Interviewer: The target is a YugN family protein from Sporosarcina: MDFINTGLEDISVTFPIAKEVAAKYDLVLAGQWDYERVTFDKKYTVAEGIYYLRVYAITPGGDIGSNDAVLEFITPQLGKHYYPHGVEYGEDEFYPPFVVNDCKKTIAAFVKDLQAVNLK

The starting nanobody, numbered sequentially along its chain, is: QVQLQESGGGLVQPGGSLRLSCAASGSISSIHFNGWYRQPPGKQREWVATINRKGRTYYADSVKGRFAISRDNAKNTVYLQMNDLKPEDTAVYYCNAIEHEDISWGQGTQVTVSS

Designer: All structures and binding effects here are computed predictions, not measurements.

Interviewer: What happens with His100Gln + Glu101Pro + Asp102Pro in the nanobody's CDR3? His100 lies against target Tyr56, Ile74 and Gln77, Glu101 pairs with target Arg54, and Asp102 has no stable partner.

Designer: Predicted affinity is far lower, and no reliable complex emerges. Consecutive prolines may distort the loop.

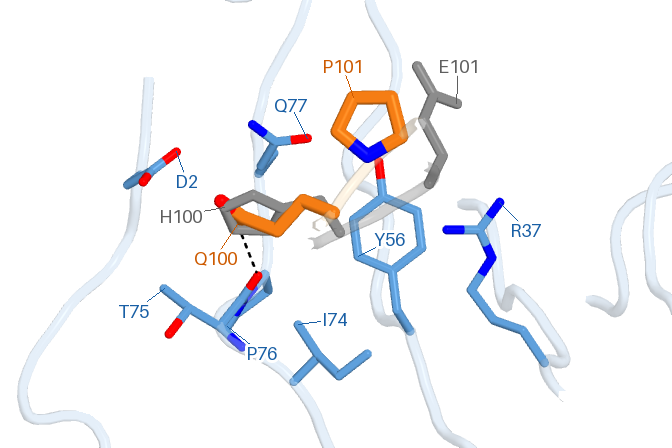
His100Gln + Glu101Pro near target Tyr56 and Ile74, with old side chains gray, new ones orange and target residues blue. Throughout, dashed lines are the polar contacts of just the one model drawn; the description keeps to bonds found in a majority of the models.

Interviewer: And His100Gln alone? The histidine also hydrogen-bonds to the target's Thr75 backbone.

Designer: This candidate scores above the start and becomes the parent sequence. Glutamine keeps those contacts and adds a hydrogen bond to target Asp2, the likely gain. That points to the proline swaps in the previous candidate.

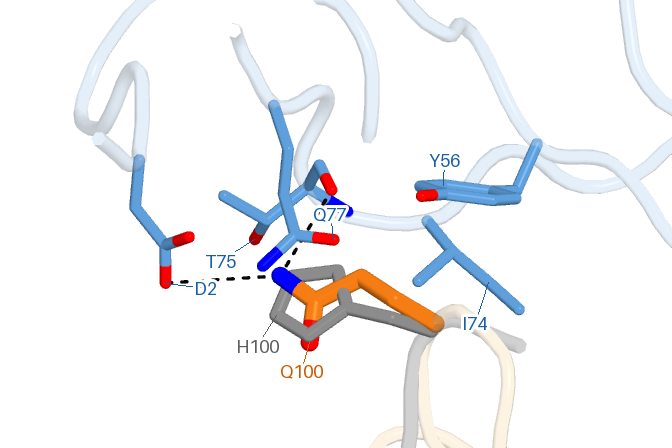
His100Gln with target Asp2, Tyr56 and Thr75.

Interviewer: What about Tyr58Trp + Gln100Tyr + Glu101Ala? Tyr58, in CDR2, rests on target Pro60 and hydrogen-bonds to Glu72. Gln100 has the contacts just described, and Glu101 engages target Arg54, Tyr56 and Tyr89.

Designer: It is predicted to bind better, so all three carry forward. Trp58 covers target Pro60 and Glu72 without the hydrogen bond. Tyr100 bonds to target Asp2 and lies against it, Tyr56 and Gln77. Ala101 gives up the salt bridge but touches target Trp33 and Tyr56, while its backbone bonds to Arg37. The loop may sit more snugly, though no single swap can be credited.

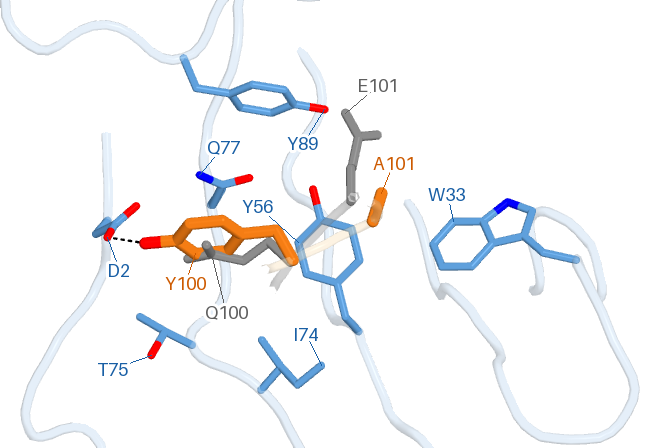
Gln100Tyr + Glu101Ala with target Asp2, Trp33 and Tyr56.

Interviewer: How does Ala101Ile fare, at that spot beside target Trp33 and Tyr56?

Designer: It scores below the parent sequence. Isoleucine keeps alanine's contacts, but binder His32 loses a hydrogen bond to target Thr75. The bulk may shift the nanobody.

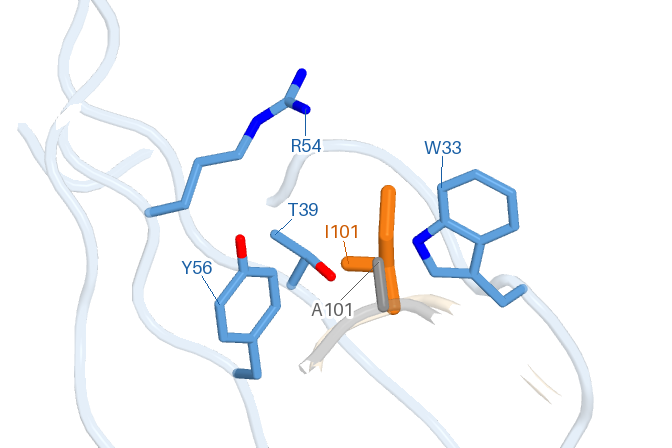
Ala101Ile with target Trp33 and Tyr56.

Interviewer: Take His32Phe + Tyr100Asn + Ala101Met. His32, in CDR1, touches target Ile74 and Thr75, while Tyr100 and Ala101 both meet target Tyr56.

Designer: Predicted affinity drops sharply, with no dependable binding arrangement. Losing tyrosine's ring or crowding position 101 could contribute.

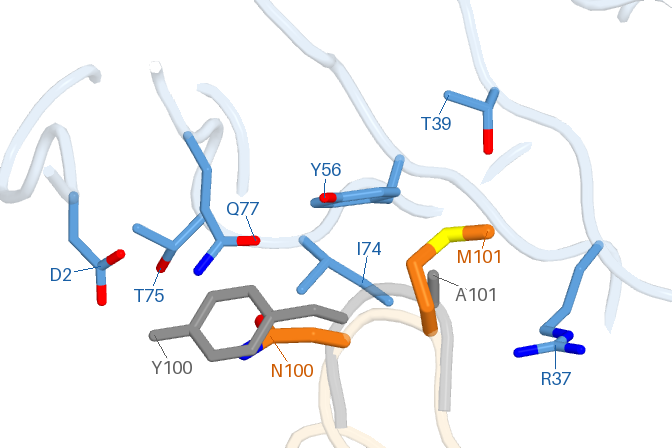
Tyr100Asn + Ala101Met near target Asp2, Arg37 and Tyr56.

Interviewer: What of Tyr100Trp, where tyrosine hydrogen-bonds to target Asp2?

Designer: It is predicted to bind worse. Tryptophan adds contact with target Ile74 and a bond to the Thr75 backbone, but loses the bond to Asp2. That bond may matter more than extra surface.

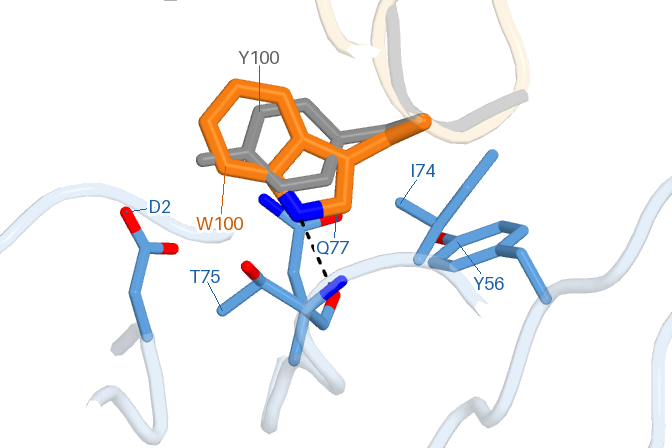
Tyr100Trp with target Asp2, Ile74 and Thr75.

Interviewer: And His32Ser? The histidine leans on target Ile74 and bonds to Thr75.

Designer: Predicted affinity is lower. Serine still touches Ile74 but appears too short to reach Thr75, and binder Ile98 loses contact with target Arg37.

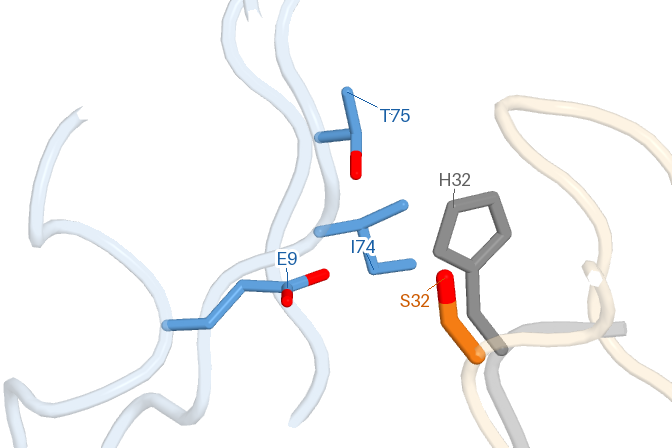
His32Ser with target Ile74 and Thr75.

Interviewer: Consider Arg53Pro + Arg56His + Tyr100Gly. In CDR2, Arg53 pairs with target Glu9 and Arg56 with target Glu72. Tyr100 holds target Asp2.

Designer: This scores far below the parent sequence and finds no convincing fit. Removing two salt bridges and a ring together probably strips away too much.

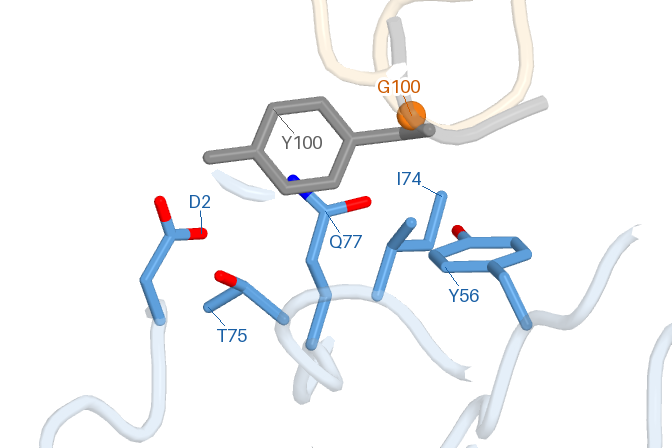
Tyr100Gly near target Asp2, Tyr56 and Gln77.

Interviewer: What about His32Met + Tyr100Gln + Ile103Glu? The old residues meet target Ile74, Asp2 and Arg37, respectively, among others.

Designer: It is predicted to bind much worse. Met32 touches target Thr75 without a hydrogen bond, and Gln100 resumes its earlier contacts. Glu103 sits near target Asp34, while binder Ile98 and Ala101 both lose target Arg37. Repulsion between the acids may dislodge CDR3, but the swaps aren't separated.

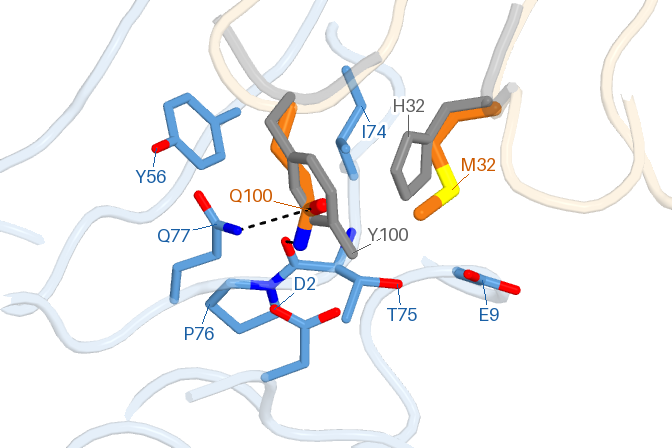
Tyr100Gln + His32Met with target Asp2, Ile74 and Thr75.

Interviewer: How about Arg56Asp? The arginine pairs with target Glu72, bonds to Ser12 and lies against Lys120.

Designer: Predicted affinity is higher, making this the parent sequence. Aspartate only grazes target Lys120, and binder Lys54 gains a bond to the target's Glu9 backbone. Relieving repulsion from Lys120 may outweigh the lost salt bridge, although Lys54 now approaches that same charge.

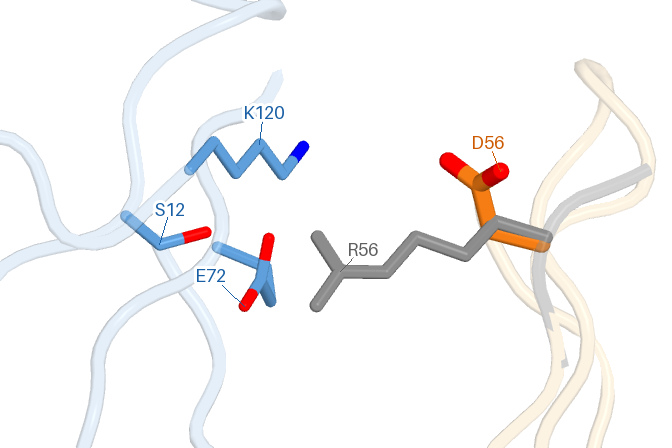
Arg56Asp with target Ser12, Glu72 and Lys120.

Interviewer: And Lys54Trp? Besides that backbone bond, the lysine forms a salt bridge with target Asp10.

Designer: The candidate scores well below its parent. Tryptophan merely brushes target Glu9, suggesting that this acidic helix wants a positive partner.

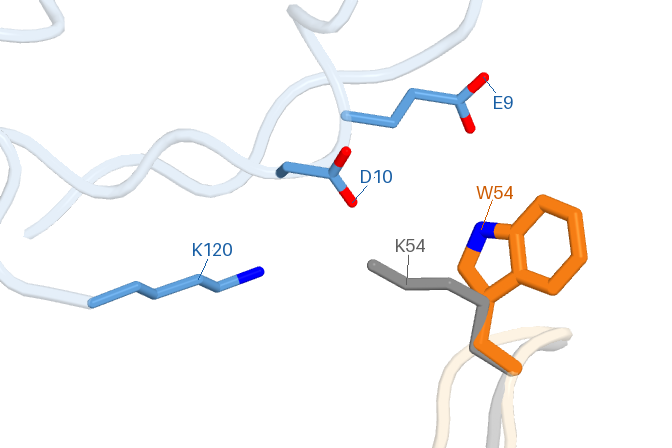
Lys54Trp with target Glu9, Asp10 and Lys120.

Interviewer: What does His32Glu + Thr50Trp + Arg53Asn do? His32 touches target Ile74, Thr50 in CDR2 meets target Pro60, and Arg53 holds target Glu9 and Thr75.

Designer: Predicted affinity is much lower, with no settled complex. Added bulk and less positive charge facing an acidic surface are both plausible causes.

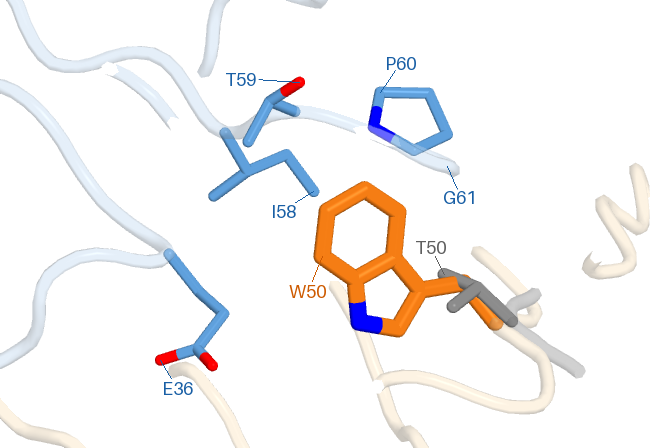
Thr50Trp near target Ile58, Pro60 and Gly61.

Interviewer: What about Ala101Leu? Alanine touches target Tyr56, and its backbone bonds to target Arg37.

Designer: It is predicted to bind worse. Leucine keeps both and reaches target Trp33, but binder Tyr100 shifts its packing from target Asp2 toward Ile74. As with isoleucine, bulk here seems to disturb other contacts.

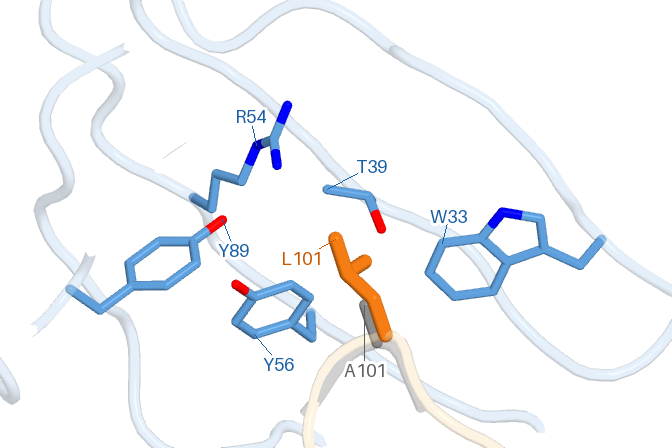
Ala101Leu with target Trp33 and Tyr56.

Interviewer: And Tyr100Arg, replacing the ring that meets target Asp2, Tyr56 and Gln77?

Designer: It scores far below the parent sequence. Arginine forms a salt bridge with Asp2 and still touches the other two, so the contacts don't explain so large a drop.

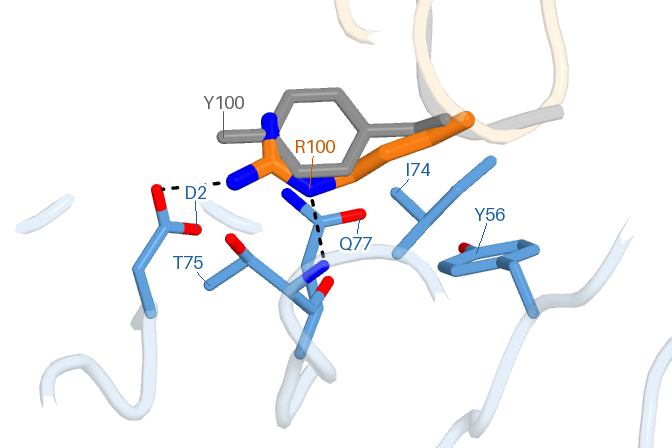
Tyr100Arg with target Asp2, Tyr56 and Gln77.

Interviewer: Take Phe33His + Asp56Asn + Tyr100Asp. Phe33, in CDR1, covers target Ile58, Glu72 and Ile74. Asp56 skims target Lys120, and Tyr100 bonds to target Asp2.

Designer: Predicted affinity falls steeply, and the placement is unreliable. Asp100 could repel target Asp2, and histidine may suit the isoleucines poorly.

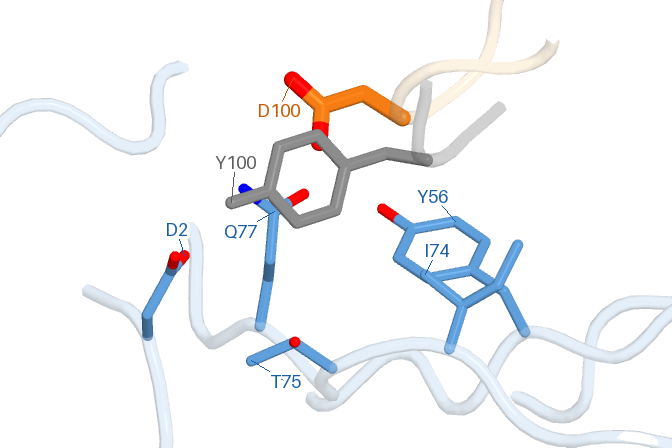
Tyr100Asp, overlaid on the parent's pose, near target Asp2 and Tyr56.

Interviewer: How does Thr50Leu + Lys54Tyr + Ile103Phe do? Those positions currently meet target Pro60, Asp10 and Arg37, respectively.

Designer: It is predicted to bind far worse, without a trustworthy structure. Losing lysine's charge is one suspect, given Lys54Trp, but the other swaps could also cause crowding.

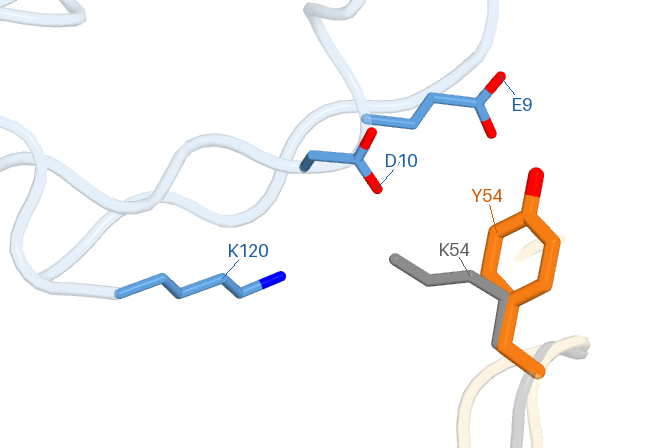
Lys54Tyr, overlaid on the parent's pose, near target Glu9 and Asp10.

Interviewer: What about Phe33Lys, at the ring spanning target Ile58, Glu72 and Ile74?

Designer: Predicted affinity is far lower. Lysine keeps Ile58, pairs with target Glu36 and bonds to the Thr59 backbone, but leaves Glu72 and Ile74. New polar contacts apparently cannot replace the ring's hydrophobic cover.

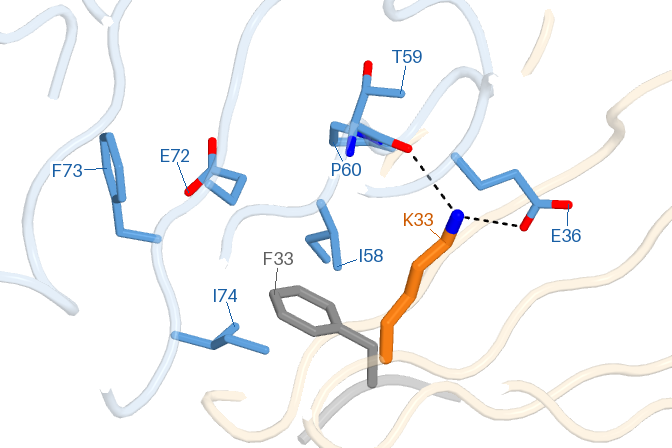
Phe33Lys with target Glu36, Ile58 and Ile74.

Interviewer: And Thr50Trp alone, where threonine rests on target Pro60?

Designer: It scores far below the parent sequence, with no credible docking. Tryptophan probably doesn't fit, which could by itself account for the earlier triple containing it.

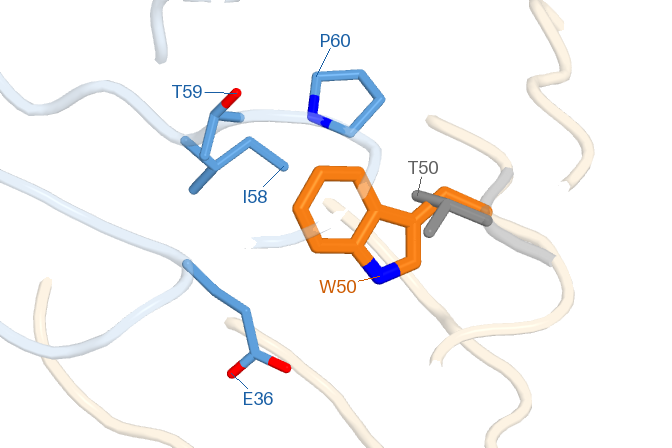
Thr50Trp near target Glu36, Ile58 and Pro60.

Interviewer: What about Asp102Lys? The aspartate hardly touches target Arg37.

Designer: Predicted affinity is about the same, so the parent sequence stays. Lysine is equally peripheral, which probably explains why reversing the charge matters so little.

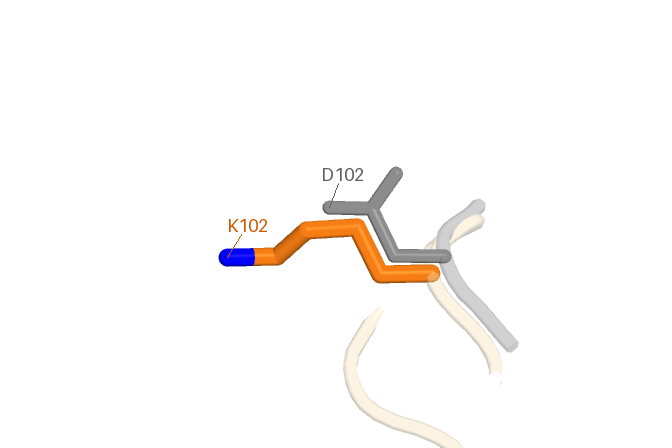
Asp102Lys, with no target residue close enough to draw.

Interviewer: Which design comes out best?

Designer: The one carrying Arg56Asp + Tyr58Trp + His100Tyr + Glu101Ala. Its modelled interface is confident, and it is predicted to bind far better than the start.

Its sequence is: QVQLQESGGGLVQPGGSLRLSCAASGSISSIHFNGWYRQPPGKQREWVATINRKGDTWYADSVKGRFAISRDNAKNTVYLQMNDLKPEDTAVYYCNAIEYADISWGQGTQVTVSS

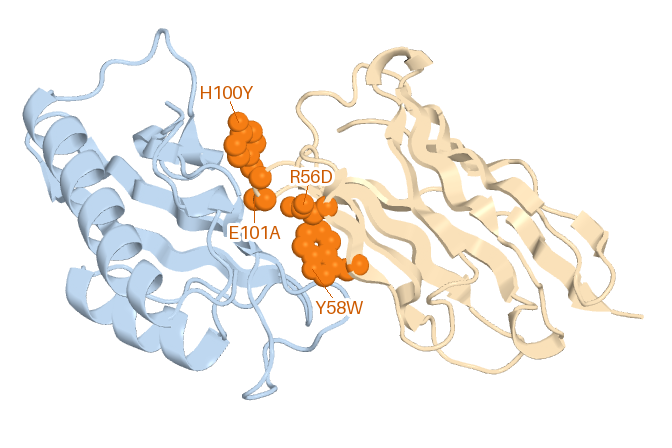
The final complex, with the target pale blue, the binder pale orange and changed side chains as orange spheres.

Interviewer: So what does this target want from a binder?

Designer: The predictions favor a hydrophobic ring, Phe33, over target Ile58 and Ile74, with His32 beside it. Binder Trp47, Trp58 and a compact Thr50 surround target Pro60. Positive Arg53 and Lys54 face target Glu9 and Asp10, though only Lys54 is tested alone. At binder position 56, near target Lys120, aspartate is preferred to arginine.

In CDR3, they favor an uncharged side chain at 100 that hydrogen-bonds to target Asp2, as tyrosine and glutamine do. A small Ala101 suits the space by target Tyr56, Ile98 and Ile103 lie against target Arg37, and position 102 tolerates either charge.

They disfavor bulk at 50 or 101, lysine at 33, arginine at 100 and losing the charge at 54. An added salt bridge is no guarantee of higher predicted affinity, especially when it costs a well-placed ring.